The starting design is a 68-residue helical minibinder directed at the small ribosomal subunit protein uS11 of Dictyoglomus turgidum.

Target sequence: MAKKKRTRGPKKEKRIVPVGVAHINSTFNNTIVTITDPEGNVLTWGSGGTAGFKGTKKGTPFAAQLAAEMAAKKAISEYGMKKVDVLVKGPGPGRETAIRALQAAGLEISLIKDVTPIPHNGCRPPRRRRV

Starting design: GEESEEEVEEQEEQIRETARQLAEIFREISKNPENYRKQLKQAFAELIAMQPELSDLIEELLEEILNQ

Predicted structure:
């Protein structure tokens, strides 16, 4: 059985994407970092699983750091990426470590925007019976 | 041994969660449904390359997600 696919295509033509968007989606179970061009085409991505973590370890800040490192390094090496806008979604513990890892890998962060849905809770117990 | 059965079940559940999360993320990022399908197929091929022993499961998940 031949499992080797056709070639990955010629390497003579590199797409240069110097500015892109890094999407950090962090839950308590996993962090996925996806890097796209400005039009929303996915260029690279990384997760706790692609970093070799399994089970509950995929939701750790360390797994998030490695996921972001992998995605950023590929974006830099394959696409020449220099700057990203960061869109962060989710309450997971790896948000800040993923952002720092993008910066440490060599990407300049132009913007950080939290797109997590905002809870509208007041801190009042409204169930009081008065009359 | 016995531990391989429990580890396999846990690995399968984790790959299901990852697959669903990827699909949700790519759906939100993509403005073009045809691009969404193409990009998701490429991402799932990368999952298979990392865990070839789960390739049948990953392909099933991809078909299920794309048929919805």

The binder's first helix lies across the target's strands, touching H23, N25, I32, T34, V42 and W45. Its second helix also leans on target V42 and W45 and reaches target T50. Every structure here is computed, so read each effect on binding as a prediction, not a measurement.

The first mutant is E3→M + Q11→H + Q21→M. Binder E3 has no steady contact, Q11 grazes target K54, and Q21 rests on target I32. In the model, this set seems favorable to binding, and it becomes the running best. M21 spreads over target N25, T27, N30 and I32, while M3 and H11 make no lasting contact. Methionine's flexible, nonpolar chain plausibly suits this surface.

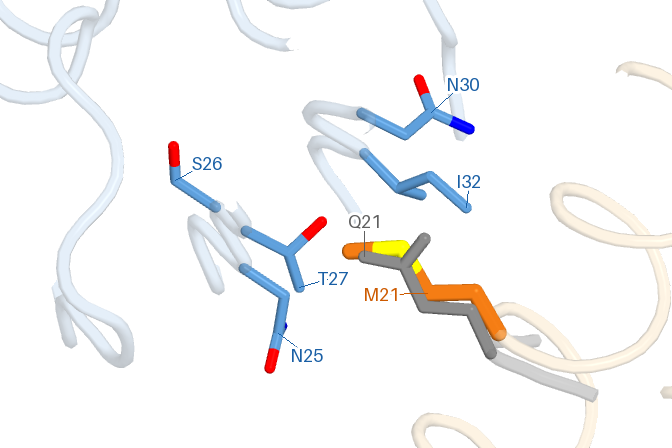
Q21→M beside target N25, T27, N30 and I32, with the old side chain gray, the new one orange and target residues blue. These views use one predicted model apiece and draw its polar contacts as dashes; the discussion ignores those that don't recur across predictions.

M21→L + E46→L replaces that methionine and a glutamate that hydrogen-bonds to target W45 and pairs with target K74. In silico, the pair should lower affinity sharply. L21 keeps only target N30 and I32, and L46 hardly reaches target W45. Shorter reach and lost polar bonds could both contribute.

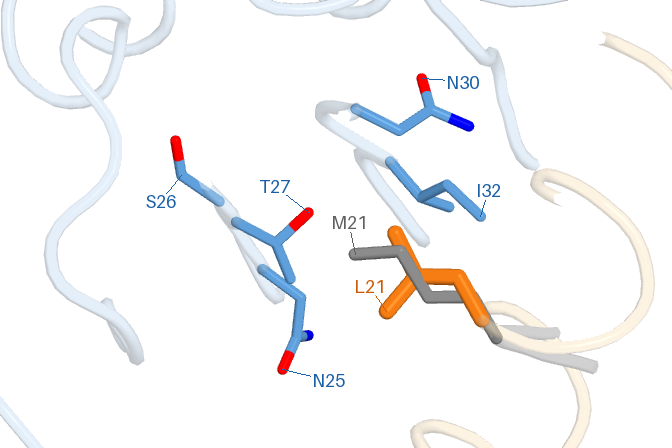
M21→L beside target N25, T27, N30 and I32.

In E17→D + L22→S + F26→H, binder E17 starts out brushing target N29, L22 covers target I32 and W45, and F26 meets target V42. Here's what the change is predicted to do: it lowers affinity greatly. The model cannot place the binder reliably, perhaps because polar side chains now occupy its hydrophobic center.

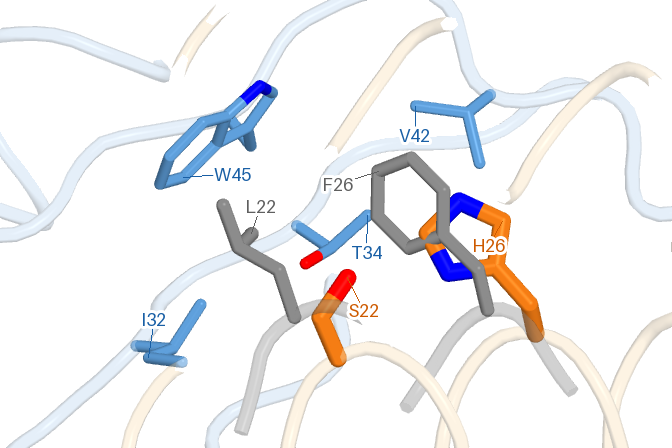
F26→H and L22→S with target I32, T34, V42 and W45.

Next comes F26→W + E28→R + K31→Y. Binder F26 touches target V42, E28 pairs with target K89, and K31 bonds to the backbone of target E39. The combination seems unfavorable to predicted binding. W26 hydrogen-bonds to target T34 and packs against T34, V42 and W45, but R28 brings positive charge near target K89, and Y31 loses the backbone bond. Those costs may outweigh the added packing.

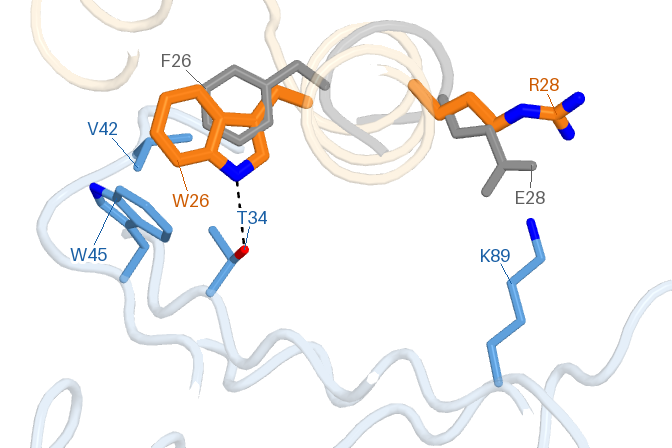
F26→W and E28→R with target T34, V42, W45 and K89.

Q14→I + F26→W pairs the same tryptophan with a replacement of Q14, which only skims target N30 and G49. In silico, this should raise affinity, and both replacements are kept. W26 repeats its contacts, I14 settles on target G49 and F53, and binder I15 and E17 engage target F53 and K58, respectively. Nonpolar surface against F53 and an indole that both packs and donates a hydrogen bond are likely benefits.

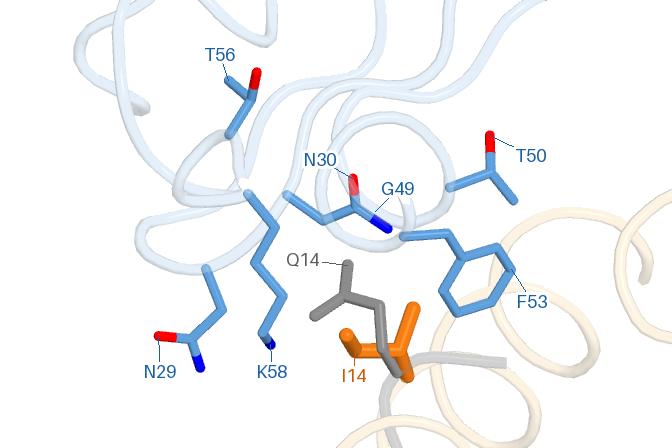
Q14→I near target G49, T50, F53 and K58.

I25→L + I29→L + Q39→D alters isoleucines lying on target N25 and I32 (position 25) and H23, T34 and G40 (position 29), plus a glutamine bonded to the backbone of target V42. The predicted effect is a steep fall in affinity. L25 retains only target N25, L29 only target H23, and D39 scarcely meets target V42. Leucine branches farther from the backbone than isoleucine and may fit these strands less well.

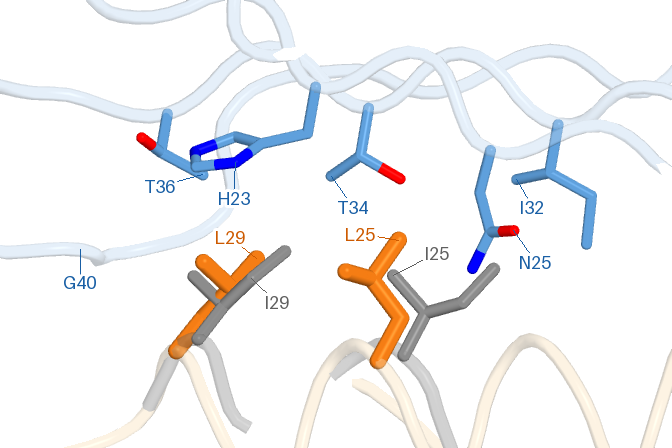
I29→L and I25→L over target H23, N25, I32, T34 and G40.

E17→R + E28→F replaces glutamates paired with target K58 and K89, respectively. This seems strongly unfavorable to computed binding. Neither new residue finds a steady partner, the binder shifts, and its second helix loses contacts. The salt bridges may have helped position it.

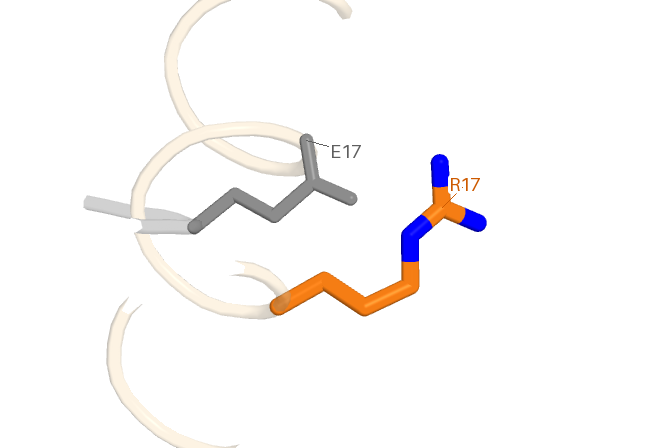
E17→R, with the old binder laid onto the mutant's pose and no target residue close enough to draw.

In S30→A + K31→P + Q39→A, binder S30 grazes target G40, K31 grazes target P38 and E39, and Q39 touches target N41 and bonds to V42. In silico, affinity should rise, and this becomes the running best. A30 remains peripheral, P31 packs on target G40 and N41, and A39 still touches target V42. Proline may stiffen the binder's loop in a useful shape, and the glutamine's hydrogen bond appears dispensable.

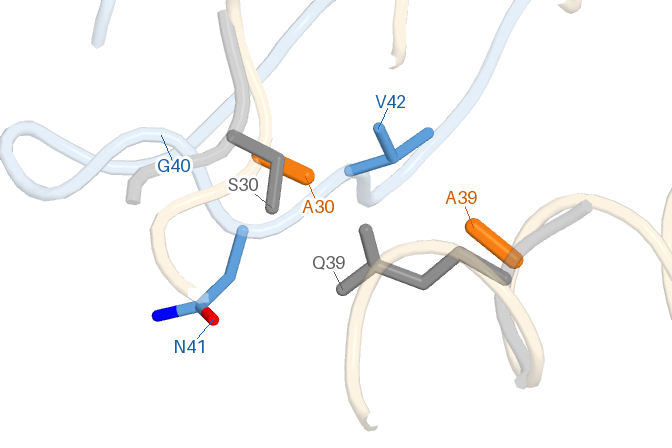
Q39→A and S30→A beside target G40, N41 and V42.

I15→V + E46→K + L47→I changes the residue on target F53, the glutamate bonded to target W45 and K74, and a leucine on target W45. The model predicts much lower affinity. I47 keeps its contact, but V15 and its neighbors lose target F53, and K46 faces target K74. Lost packing and charge repulsion are both plausible causes.

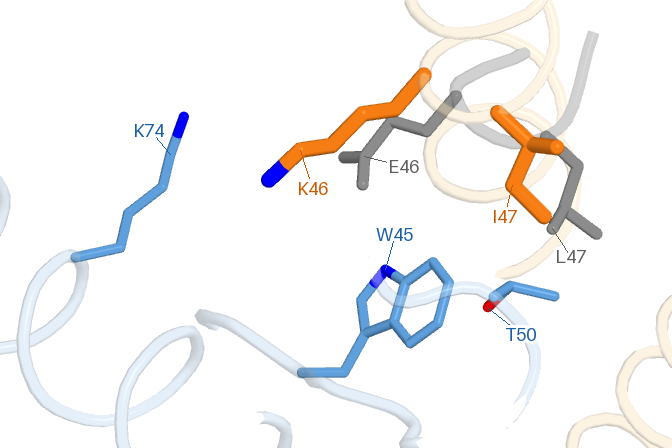
E46→K and L47→I with target W45, T50 and K74.

G1→P + H11→R + W26→F involves the free terminus, a histidine now resting on target F53, and the tryptophan spanning target T34, V42 and W45. It seems unfavorable to binding in the model. P1 stays free and R11 adds a bond to the backbone of target F53, but F26 loses both target W45 and the hydrogen bond to T34. This supports a role for tryptophan without isolating it.

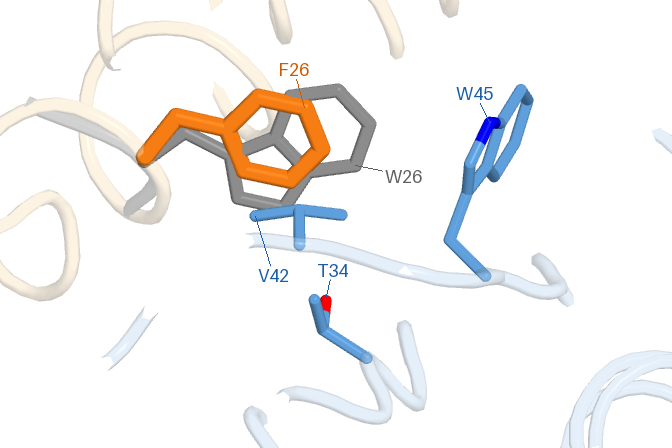
W26→F with target T34, V42 and W45.

For L22→F + A30→Y + E46→R, the old residues respectively cover target I32 and W45, skim G40, and bond to W45 and K74. In silico, affinity should drop steeply. F22 keeps its partners and Y30 gains target N41 and V42, yet R46 sits near target K74 and binder E17 loses its salt bridge. Extra contacts apparently cannot offset the poorer charge pairing.

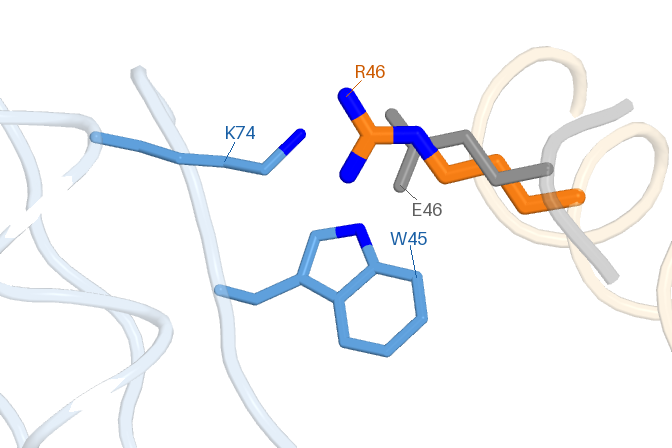
E46→R beside target W45 and K74.

I15→R + L22→E + I29→L + Q51→K alters binder I15 and Q51 on target F53, L22 on target I32 and W45, and I29 on target H23 and G40. Here the prediction is a large loss of affinity. No dependable pose emerges, possibly because charges are costly to bury against nonpolar surface.

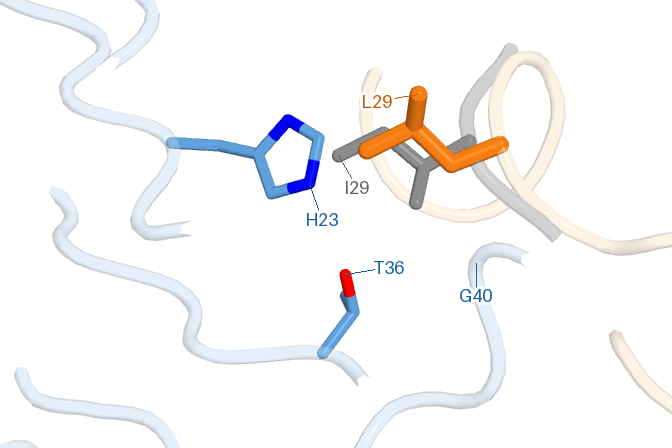
I29→L, laid onto the earlier design's pose, near target H23, T36 and G40.

H11→I + I25→H + I29→N replaces the histidine on target F53 and the isoleucines lying across the target's strands. This seems very unfavorable to predicted binding. I11 keeps target F53, but H25 loses target I32, and N29 loses target H23 and only brushes G40. As with the leucines, the loss of isoleucine's fit is a likely cause.

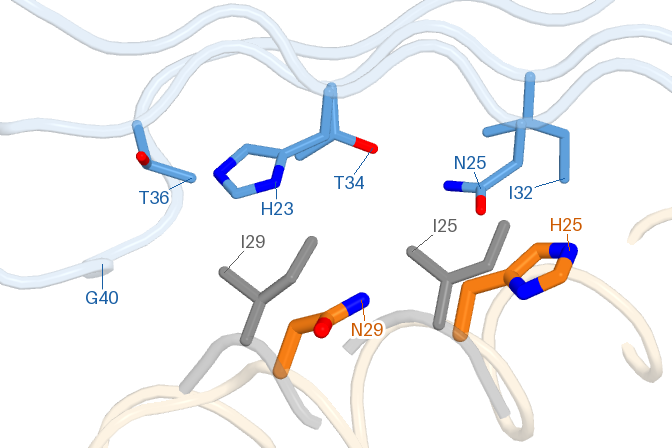
I29→N and I25→H over target H23, N25, I32 and G40.

W26→K + E46→F + Q51→Y changes the residues bonded to target T34 and W45, along with a glutamine on target F53. In silico, affinity should fall greatly. The binder has no reliable placement, so contacts offer no explanation, though removing both hydrogen-bonding side chains is a reasonable suspect.

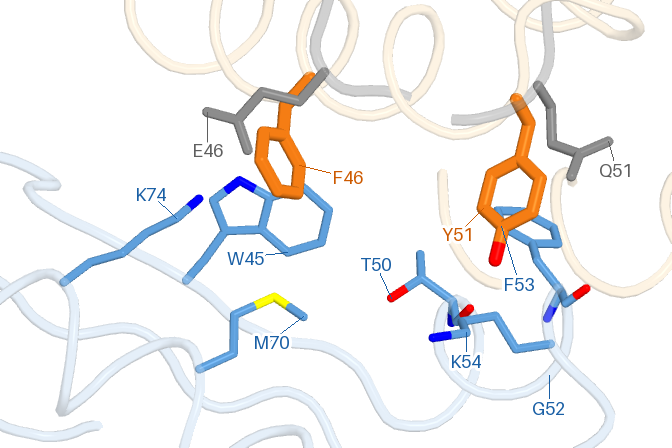
E46→F and Q51→Y, laid onto the earlier design's pose, near target W45, F53, M70 and K74.

In T18→D + E46→D + A49→E + E53→A, binder T18 rests on target W45, E46 bonds to target W45 and K74, and A49 and E53 have no steady partners. The predicted effect is higher affinity, and all are carried forward. D18 hydrogen-bonds to target N30 and S47, plausibly a good match for a short carboxylate. D46 keeps the bond to target W45 without the salt bridge, suggesting that the bridge is optional. E49 and A53 stay unengaged.

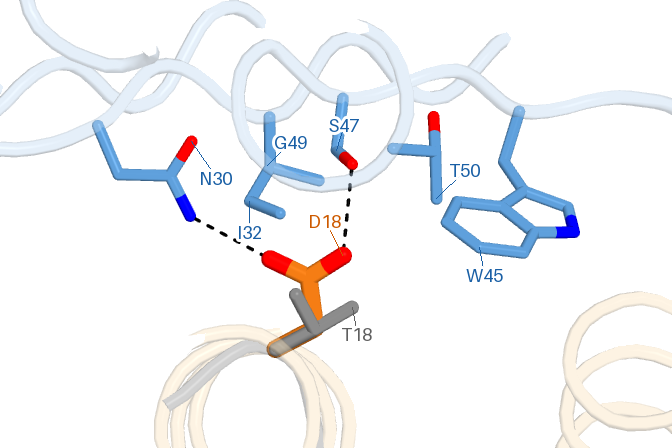
T18→D among target N30, I32, W45 and S47.

D18→S + A30→P replaces that aspartate, bonded to target N30 and S47, and the alanine skimming target G40. The pair seems unfavorable to modeled binding. S18 loses the hydrogen bonds and P30 makes only glancing contact. Serine is probably too short to bridge this polar patch.

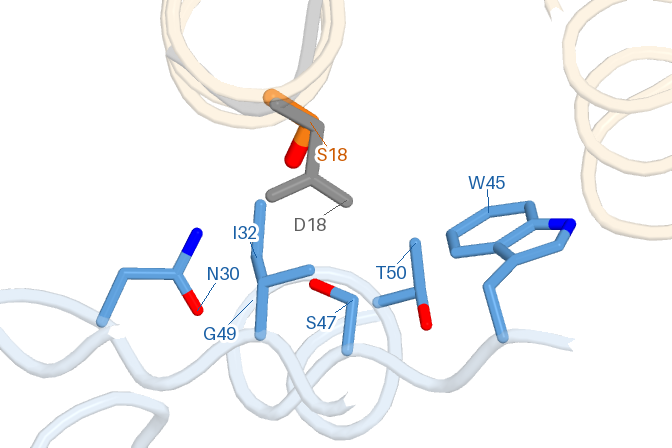
D18→S among target N30, I32, S47 and G49.

N32→S + K41→R + L57→Y concerns binder residues with no steady target contact. In silico, it should lower affinity. The new residues also stay clear, while binder H11 and I14 lose target F53. The effect may be indirect, and the contacts do not reveal its origin.

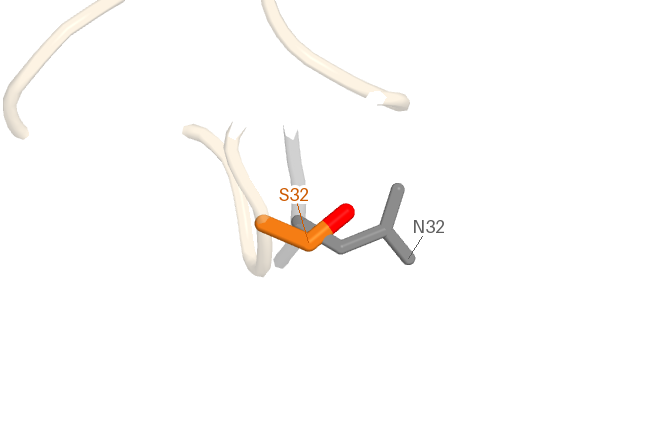
N32→S, with no target residue close enough to draw.

H11→Y + D18→N + I25→V + P31→L changes residues that respectively engage target F53, N30 and S47, N25 and I32, and G40 and N41. The model predicts a large drop in affinity. Y11 only grazes target F53, N18 bonds to target S47 alone, V25 loses target I32, and L31 moves to target E39. These small losses probably add up.

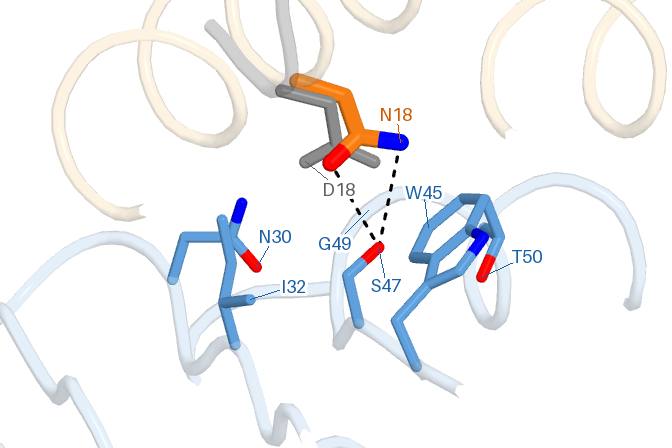
D18→N among target N30, I32, W45 and S47.

The best design overall is the one that gained T18→D + E46→D + A49→E + E53→A. It has a confidently modeled interface and is predicted to bind far better than the start.

Final design: GEMSEEEVEEHEEIIREDARMLAEIWREIAPNPENYRKALKQAFADLIEMQPALSDLIEELLEEILNQ

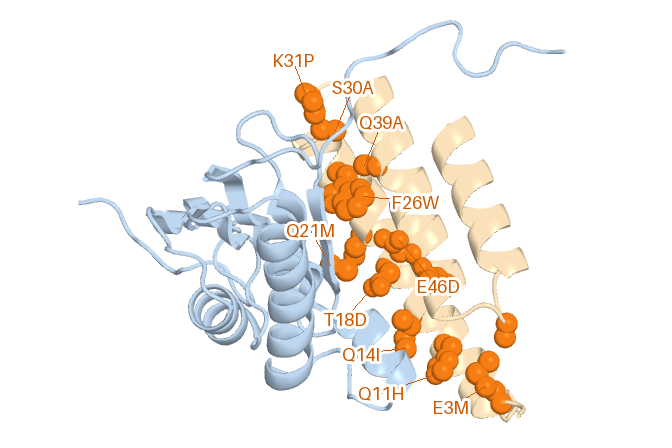
The final complex, with the target pale blue, the binder pale orange and side chains that differ from the start as orange spheres.

Replacements were always made in groups, so each positional preference is an inference. The predictions favor a nonpolar binder face over the target's strands: methionine at 21, leucine at 22 and 47, isoleucine at 25 and 29, and tryptophan at 26 to reach target T34, V42 and W45. They also favor covering target F53 with isoleucines at 14 and 15, and placing proline at 31 against target G40 and N41, with a small alanine sufficing at 39.

Around that core, the predictions favor acidic binder residues: glutamate at 17 for target K58, aspartate at 18 for target N30 and S47, and either acid at 46 for target W45. They disfavor positive charge facing target K74 or K89, polar residues at binder position 22, and even conservative substitutes for the isoleucines at 25 and 29.